The target is a DUF4224 domain-containing protein from Dyella sp., or possibly one domain of it, with the sequence: MIHDALITADELAQVTGYDQDAALKRALTQAGIRWFPGKNGRPWTTISLINAAGGLKVLAQNDDGLYQGNIL

The starting antibody Fv, with heavy (HC) and light (LC) chains each numbered sequentially, is: VH: QVQLQQPGAELVKPGASVKMSCKASGYTISKYGMTWVKQRPGQGLEWIGDIPLEYDVLNYNEKFKSKATLTVDTSSSTAYMQLRSLTSEDSAVYYCARLDTGEKGSGYVMDYWGQGTSVTVSS VL: DIVLTQSPVSLAVSLGQRATISCRASESVVNVFLKRLYWYQQKPGQAPKLLIYRVSTLESGIPARFSGSGSRTDFTLTIHPVEADDVATYYCQQGFVLPVTFGGGTKLEIK

Predicted starting complex, target first:
């Protein structure tokens, strides 16, 4: 509960390289990551939801691999 | 010009409630959010909770979940915090601060602050 | 909860010299998604004012003599050169996990 800070669409875009919201939503969906739309349709998620789907490797194809998907 | 206007002072009795306002101007409140912070005299800063309005989420510090209620009226561009069951421990300055969730390049930034409402609980 | 420990609690610096303020987090406040470490200035009788966000990004309108650095758990605010207008208390803040927490503050004075 108290550790599940939301990740903003801009933070997700920085990590994934998908700088348009539509592409970001598709990438999250294809990776099996549950996400939610904000009032203006901008997607957001949490570290817990990313971990539940198998972690960052599933989402970020061009990542340098620093994140291992095990975040408490 | 971004401004957050808060009443300067509230004098209240123990056991009562107070509802204080934070009127936003110079921007569209629904594209941002609002944060509330407590500062007792001579003490540091303590986060009460926030409402990232763009994401339609309401977050409380567990310490304040039974004490504070945060709301926003977007039609009047005003955020509110209600404190209940007041005691002397609630005497403090309470700040509102704009929560920027997108424009500062990475989100979640308290970039503009009101001048605070001084709440004094006296018996 | 993530505890932020600032040091020193207070310092006195001559005009024109360098002030260095440390913030140590009890857990990492940086990962691939989040850089949620901030610095604020609070002058007596005033609200806090944002100086730095994302560890090292200077807020618009803040002089370049303020800088932030650090990684994972160890962060630094540097003021160089110190000016009389810098008399204030400085706070670090993390937003990496809830609840959001602040450091205990560092009071800067001119000697």
């Amino acid at each position: 509960m108290i550790h599940d800070a939301l990740i903003t669409a801009d933070e997700l875009a920085q990590v994934t390289g998908y700088d348009q919201d539509a592409a970001l939503k598709r990438a999250l969906t294809q990776a099996g990551i549950r996400w939610f739309p904000g009032k203006n349709g901008r997607p957001w998620t949490t570290i817990s939801l990313i971990n539940a789907a198998g972690g960052l490797k599933v989402l970020a194809q061009n990542d340098d691999g620093l994140y291992q998907g095990n975040i408490l | 010009q971004v401004q957050l206007q808060q009443p300067g002072a509230e004098l209240v009795k123990p056991g009562a409630s107070v509802k204080m306002s934070c009127k936003a101007s110079g921007y569209t409140i629904s594209k941002y959010g609002m944060t509330w912070v407590k500062q007792r005299p001579g003490q540091g800063l303590e986060w009460i909770g926030d409402i990232p309005l763009e994401y339609d989420v309401l977050n409380y510090n567990e310490k304040f979940k039974s004490k504070a209620t945060l709301t926003v009226d977007t039609s009047s561009s005003t955020a509110y915090m209600q404190l209940r069951s007041l005691t002397s421990e609630d005497s403090a300055v309470y700040y509102c601060a704009r929560l920027d969730t997108g424009e500062k390049g990475s989100g979640y930034v308290m970039d503009y602050w009101g001048q605070g409402t001084s709440v004094t609980v006296s018996s | 909860d993530i505890v932020l420990t600032q040091s020193p609690v207070s310092l006195a610096v001559s005009l024109g010299q360098r002030a260095t303020i440390s913030c140590r987090a009890s857990e990492s406040v940086v990962n691939v998604f989040l850089k949620r470490l901030y610095w604020y200035q609070q002058k007596p009788g005033q609200a806090p004012k944002l100086l730095i966000y994302r560890v090292s990004t200077l807020e618009s309108g803040i002089p370049a003599r303020f800088s932030g650095s650090g990684s994972r758990t160890d962060f630094t605010l540097t003021i160089h050169p110190v000016e009389a207008d810098d008399v204030a208390t400085y706070y670090c803040q993390q937003g990496f996990v809830l609840p959001v927490t602040f450091g205990g503050g560092t009071k800067l004075e001119i000697k």

All structures and binding outcomes here are predicted by computer, not measured.

Once HC P52->Y + HC G107->V + LC V32->E is applied, binding is expected to increase relative to the starting design. In CDR-H2, the proline has no lasting contact, whereas the tyrosine lies against target L6, which HC Y55 releases. In CDR-H3, the glycine only grazes target T8 and E11; the valine packs against both and hydrogen-bonds to E11 through its backbone. Nearby, HC T101 and Y108 gain hydrogen bonds to target T8 and L6, respectively. In CDR-L1, position 32 exchanges packing on target L56 for a glancing contact with I71. Fuller coverage of the target's L6 strand may explain the gain, though no edit is isolated. This variant becomes the baseline.

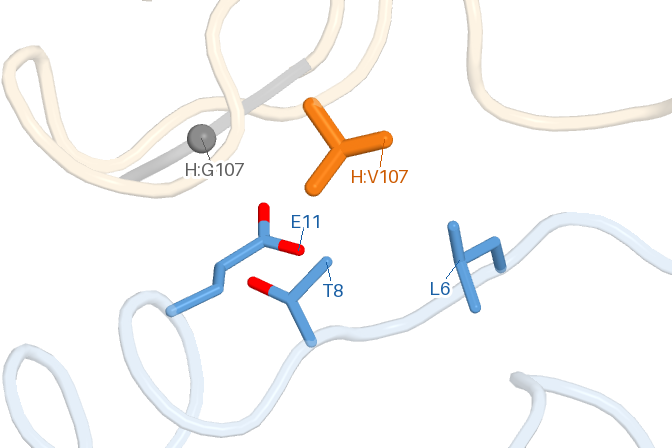
HC G107->V beside target L6, T8 and E11, with the old binder laid onto the new pose and, as in every close-up, the old side chain gray, the new one orange and the target blue. Each close-up shows one of several predicted models, with close polar atoms joined by dashes; the text follows the consensus of the predictions, so the two can differ.

The HC K31->S + HC V107->P + LC T57->N variant is predicted to bind far worse than the baseline. No reliable complex emerges. HC K31 and LC T57 make no steady contact, so suspicion falls on HC V107. Proline lacks an amide hydrogen and restricts the loop, which could disrupt both the backbone bond to target E11 and the packing on T8.

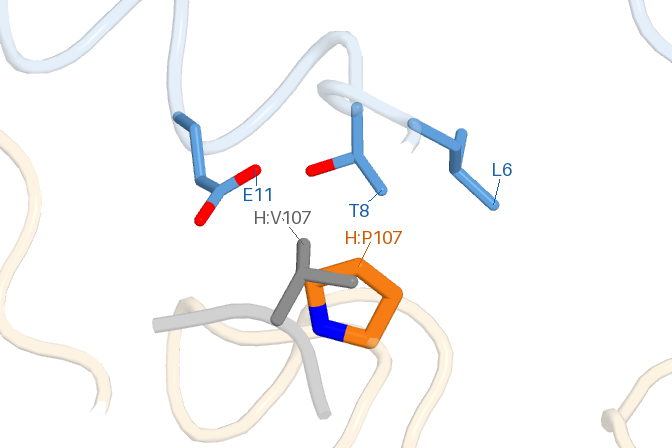
HC V107->P with target L6, T8 and E11.

Introducing HC Y55->R + HC S106->R + LC F96->L sharply decreases the predicted affinity. The placement of the binder becomes uncertain. In the baseline, HC Y55 rests against target T8, R42 and W44 and hydrogen-bonds to A9 and W44, HC S106 brushes E11, and LC F96 in CDR-L3 covers I47. Replacing the well-connected tyrosine with a positive charge beside target R42 looks the costliest of the three edits.

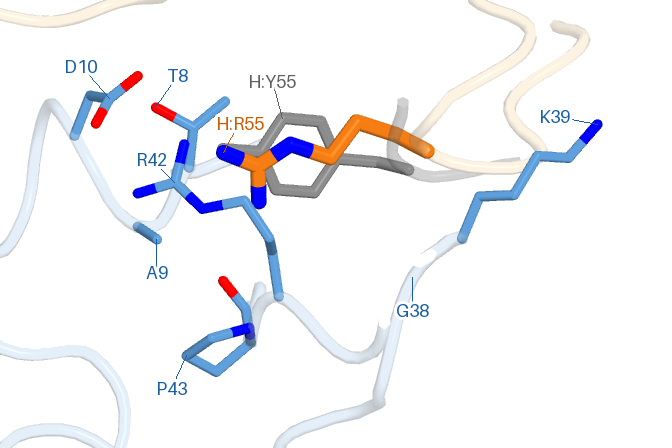
HC Y55->R laid onto the baseline pose, near target T8, A9, K39 and R42.

The HC Y55->D variant's modelled binding falls far short of the baseline. This edit alone leaves the complex without a dependable arrangement. Aspartate might seem to complement target R42, but it is too short and polar to replace a ring spanning T8, R42 and W44. With neither charge succeeding, the site probably needs aromatic bulk and the reach to hydrogen-bond to the backbone of target A9.

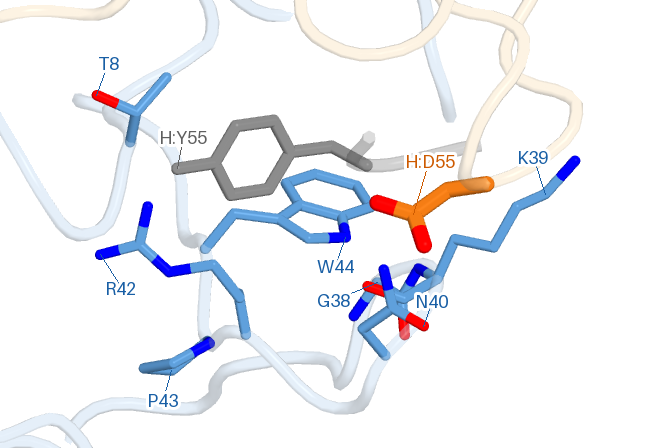
HC Y55->D laid onto the baseline pose, among target T8, K39, R42 and W44.

The predicted effect of HC L53->V + HC Y108->E + LC F96->I on binding is negative. HC position 53 still skims target K39, and LC position 96 still packs on I47. The clear difference is in CDR-H3, where HC Y108 lies over target A5 and L6 and hydrogen-bonds to the L6 backbone, while the glutamate holds no contact. Removing a ring from this nonpolar patch is the likeliest cause.

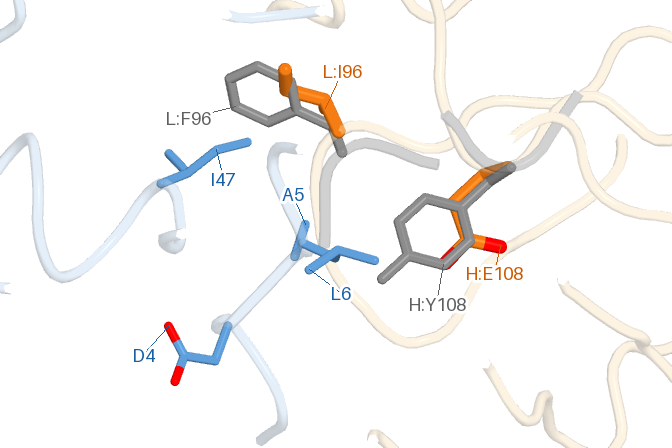
LC F96->I and HC Y108->E with target D4, A5, L6 and I47.

With HC E54->I + LC L34->Y, the computed affinity falls steeply. Where this variant would sit is unclear. HC E54 in CDR-H2 forms a salt bridge with target R42 and a backbone-to-backbone hydrogen bond with K39, and isoleucine cannot supply the charge. LC L34 in CDR-L1 fits among target I7, E11 and I47, where tyrosine may be too large. Either edit could be responsible.

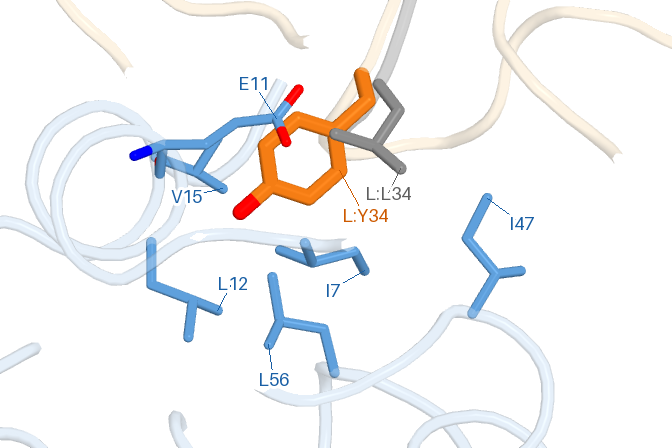
LC L34->Y laid onto the baseline pose, among target I7, E11, V15 and I47.

Once HC S106->D is made, binding is expected to decrease relative to the baseline. The CDR-H3 serine lies at the edge of target E11, and the aspartate puts a second negative charge close to it, so repulsion is a reasonable inference. It does not follow that a positive charge would help, since the only arginine tried here belongs to a variant also predicted to bind worse.

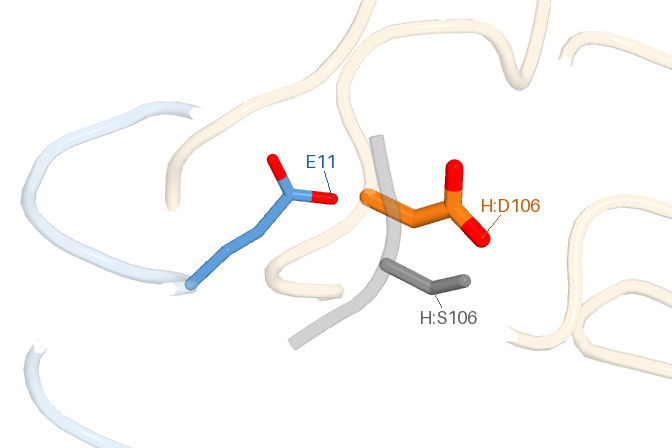
HC S106->D next to target E11.

The HC L53->V + HC L58->I + LC E32->V variant is predicted to bind worse. The two CDR-H2 edits alter little: position 53 keeps its faint contact with target K39, and position 58 has none that persists. Restoring LC V32 replaces a light touch on target I71 with packing on Y67, while LC F33 shifts from target L56 to V58. That shift may be unfavorable, but the contacts give no clear explanation.

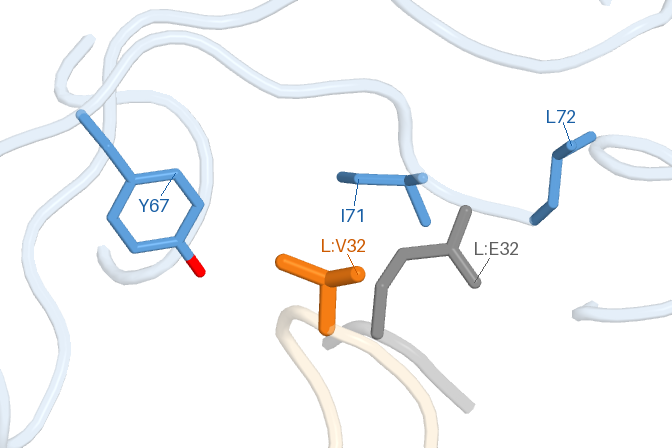
LC E32->V near target Y67, I71 and L72.

Introducing LC E32->R decreases the modelled affinity. The glutamate only grazes target I71, and the arginine makes similarly slight contacts with Y67, Q68 and N70, in the target's C-terminal tail. This single edit shows that glutamate is preferred to arginine, although the contacts do not reveal why.

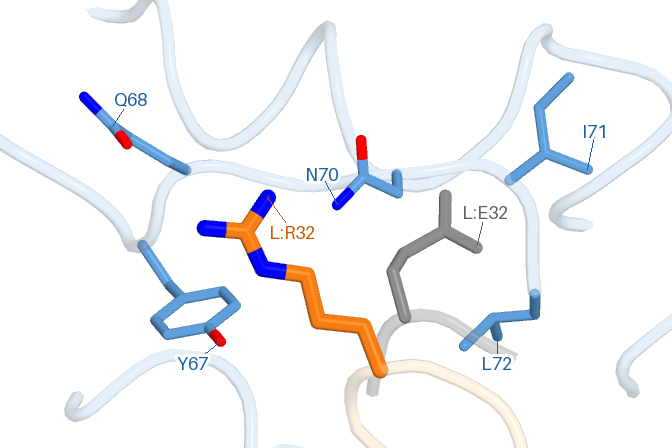
LC E32->R beside target Y67, Q68, N70 and I71.

The LC L98->K variant's predicted binding greatly underperforms the baseline. No credible docking remains. The CDR-L3 leucine packs on target D4 and A5, and although lysine could in principle pair with D4, it evidently does not compensate. The position probably needs a compact nonpolar side chain, with a charge being costly to bury against target A5.

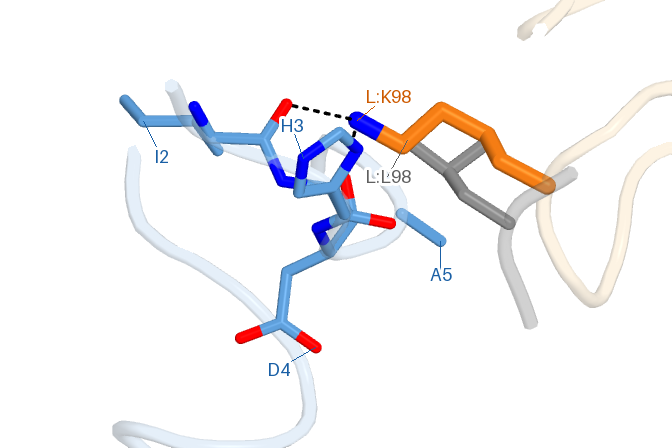
LC L98->K with target I2, H3, D4 and A5.

The computed effect of LC F33->Y on binding is positive. The tyrosine preserves the phenylalanine's packing on target V15, I50 and L56, and LC K35 gains a contact with target L72. The ring still suits this hydrophobic patch, but the added hydroxyl has no evident hydrogen-bond partner, so the improvement is only partly explained. The edit joins the baseline.

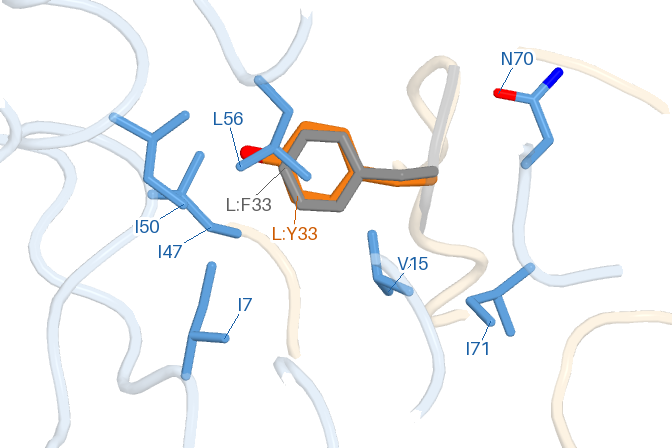
LC F33->Y against target V15, I50 and L56.

With HC M34->I + HC G105->T, the predicted affinity rises. Neither residue at HC 34, in CDR-H1, engages the target. In CDR-H3, the glycine skims target E11 and Q14, whereas the threonine packs on E11, and neighboring HC S106 gains a backbone hydrogen bond to it. The bond from HC G102 to target Q14 and the contact of LC K35 with L72 disappear. Threonine may steady the loop against the target helix, though an indirect contribution from the isoleucine is possible. Both edits are carried forward.

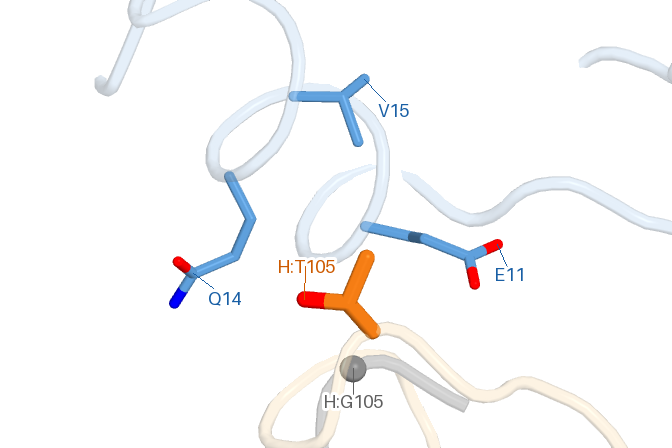
HC G105->T alongside target E11, Q14 and V15.

Once HC T101->Q + HC S106->Y + LC Y33->R is applied, binding is expected to drop far below the baseline. The binder has no trustworthy position on the target. HC T101 and S106 make backbone hydrogen bonds to target T8 and E11, respectively, which larger side chains could displace. LC R33 also substitutes a charge for the ring covering target V15, I50 and L56. These possible costs cannot be separated.

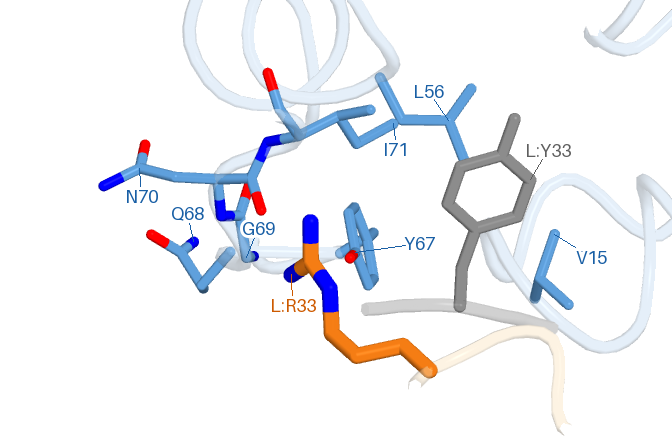
LC Y33->R laid onto the baseline pose, near target V15, L56, Y67 and I71.

The HC N59->R + HC E103->K + HC V109->L variant is predicted to bind better. In CDR-H2, the asparagine makes no steady contact, but the arginine hydrogen-bonds to the backbone of target I2, H3 and D4 and packs on H3, which LC L98 gives up. Arginine's length and multiple donors suit such a run of carbonyls. In CDR-H3, position 103 goes from brushing target Q14 to packing on D10, an acidic neighbor plausibly better matched by lysine, while position 109 stays out of contact. HC Y55 adds a hydrogen bond to target R42 and packing on P43. All three edits enter the baseline.

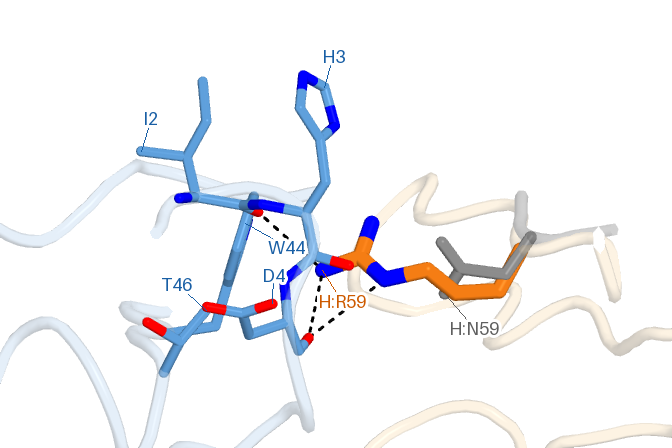
HC N59->R with target I2, H3, D4 and W44.

Introducing HC R59->N + LC E32->V lowers the expected affinity. The asparagine forfeits all of the arginine's contacts with target I2, H3 and D4. LC position 32 remains peripheral, grazing only target L72 instead of N70, I71 and L72. HC Y55 also loses its bond to target R42, and LC Y33 its packing on I50. This supports a role for HC R59, although the accompanying valine prevents a clean attribution.

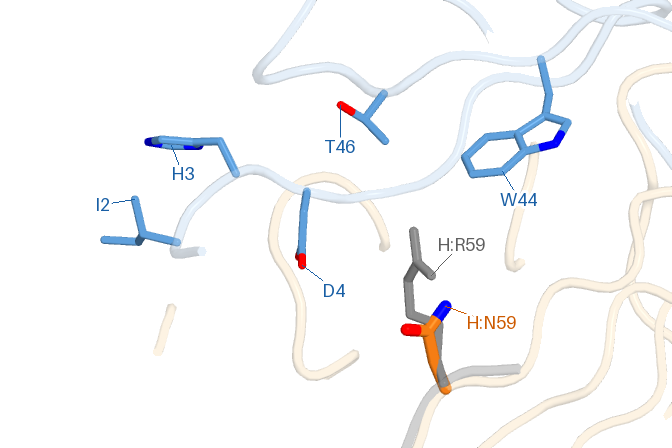
HC R59->N with target I2, H3, D4 and W44.

The HC E54->R + HC D56->A + LC E32->L variant's modelled binding is much poorer than the baseline's. Its bound arrangement cannot be established. HC D56 only skirts target K39, and LC E32 the target's tail, whereas HC E54 holds the salt bridge to R42. Arginine would remove the like-charge pairing with target D10 but create one with R42. Both variants that replace HC E54 fare badly, suggesting that the bridge matters, though each carries other edits.

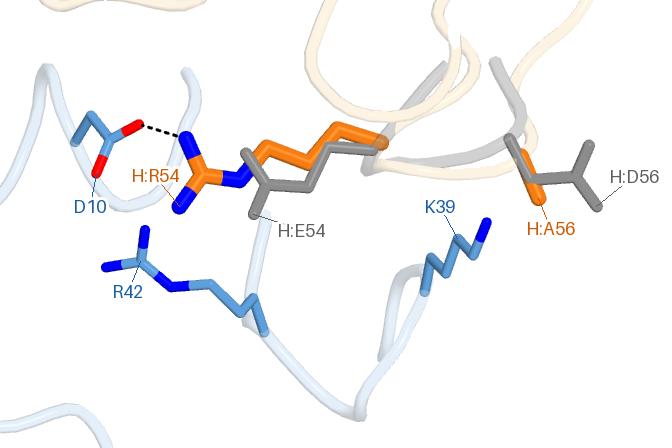
HC E54->R and HC D56->A near target D10, K39 and R42.

The best design overall, predicted to bind far better than the start and with a confidently modelled interface, is the baseline established by HC N59->R + HC E103->K + HC V109->L: VH: QVQLQQPGAELVKPGASVKMSCKASGYTISKYGITWVKQRPGQGLEWIGDIYLEYDVLRYNEKFKSKATLTVDTSSSTAYMQLRSLTSEDSAVYYCARLDTGKKTSVYLMDYWGQGTSVTVSS VL: DIVLTQSPVSLAVSLGQRATISCRASESVVNEYLKRLYWYQQKPGQAPKLLIYRVSTLESGIPARFSGSGSRTDFTLTIHPVEADDVATYYCQQGFVLPVTFGGGTKLEIK

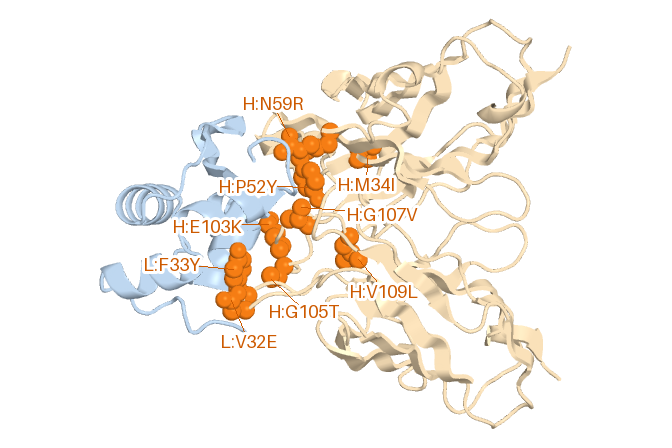
The whole final complex, with the target pale blue, the binder pale orange and side chains that differ from the start as orange spheres.

The predictions favor a binder that covers the target's A5 to T8 stretch with aromatic and nonpolar side chains, as HC Y52, V57, V107 and Y108 and LC L98 do. They favor a tyrosine at HC 55, between target T8, R42 and W44, and hydrophobic packing on the target's I7, V15, I47, I50 and L56 surface, supplied by LC Y33, L34 and F96. Around these, the favored polar partners are HC E54 for target R42, LC R36 for E11, and HC R59 for the N-terminal backbone. CDR-H3 appears best served by small residues at 101, 105 and 106, with backbone bonds to target T8 and E11, and by lysine at 103 near D10. Glutamate is preferred at LC 32, for reasons that remain unclear.

Single edits argue most directly against aspartate at HC 55, lysine at LC 98, an acid at HC 106 beside target E11, and arginine at LC 32. Combined edits suggest, less firmly, avoiding proline at HC 107, extra bulk at LC 34, a charge at HC 108 or LC 33, and loss of the acid at HC 54.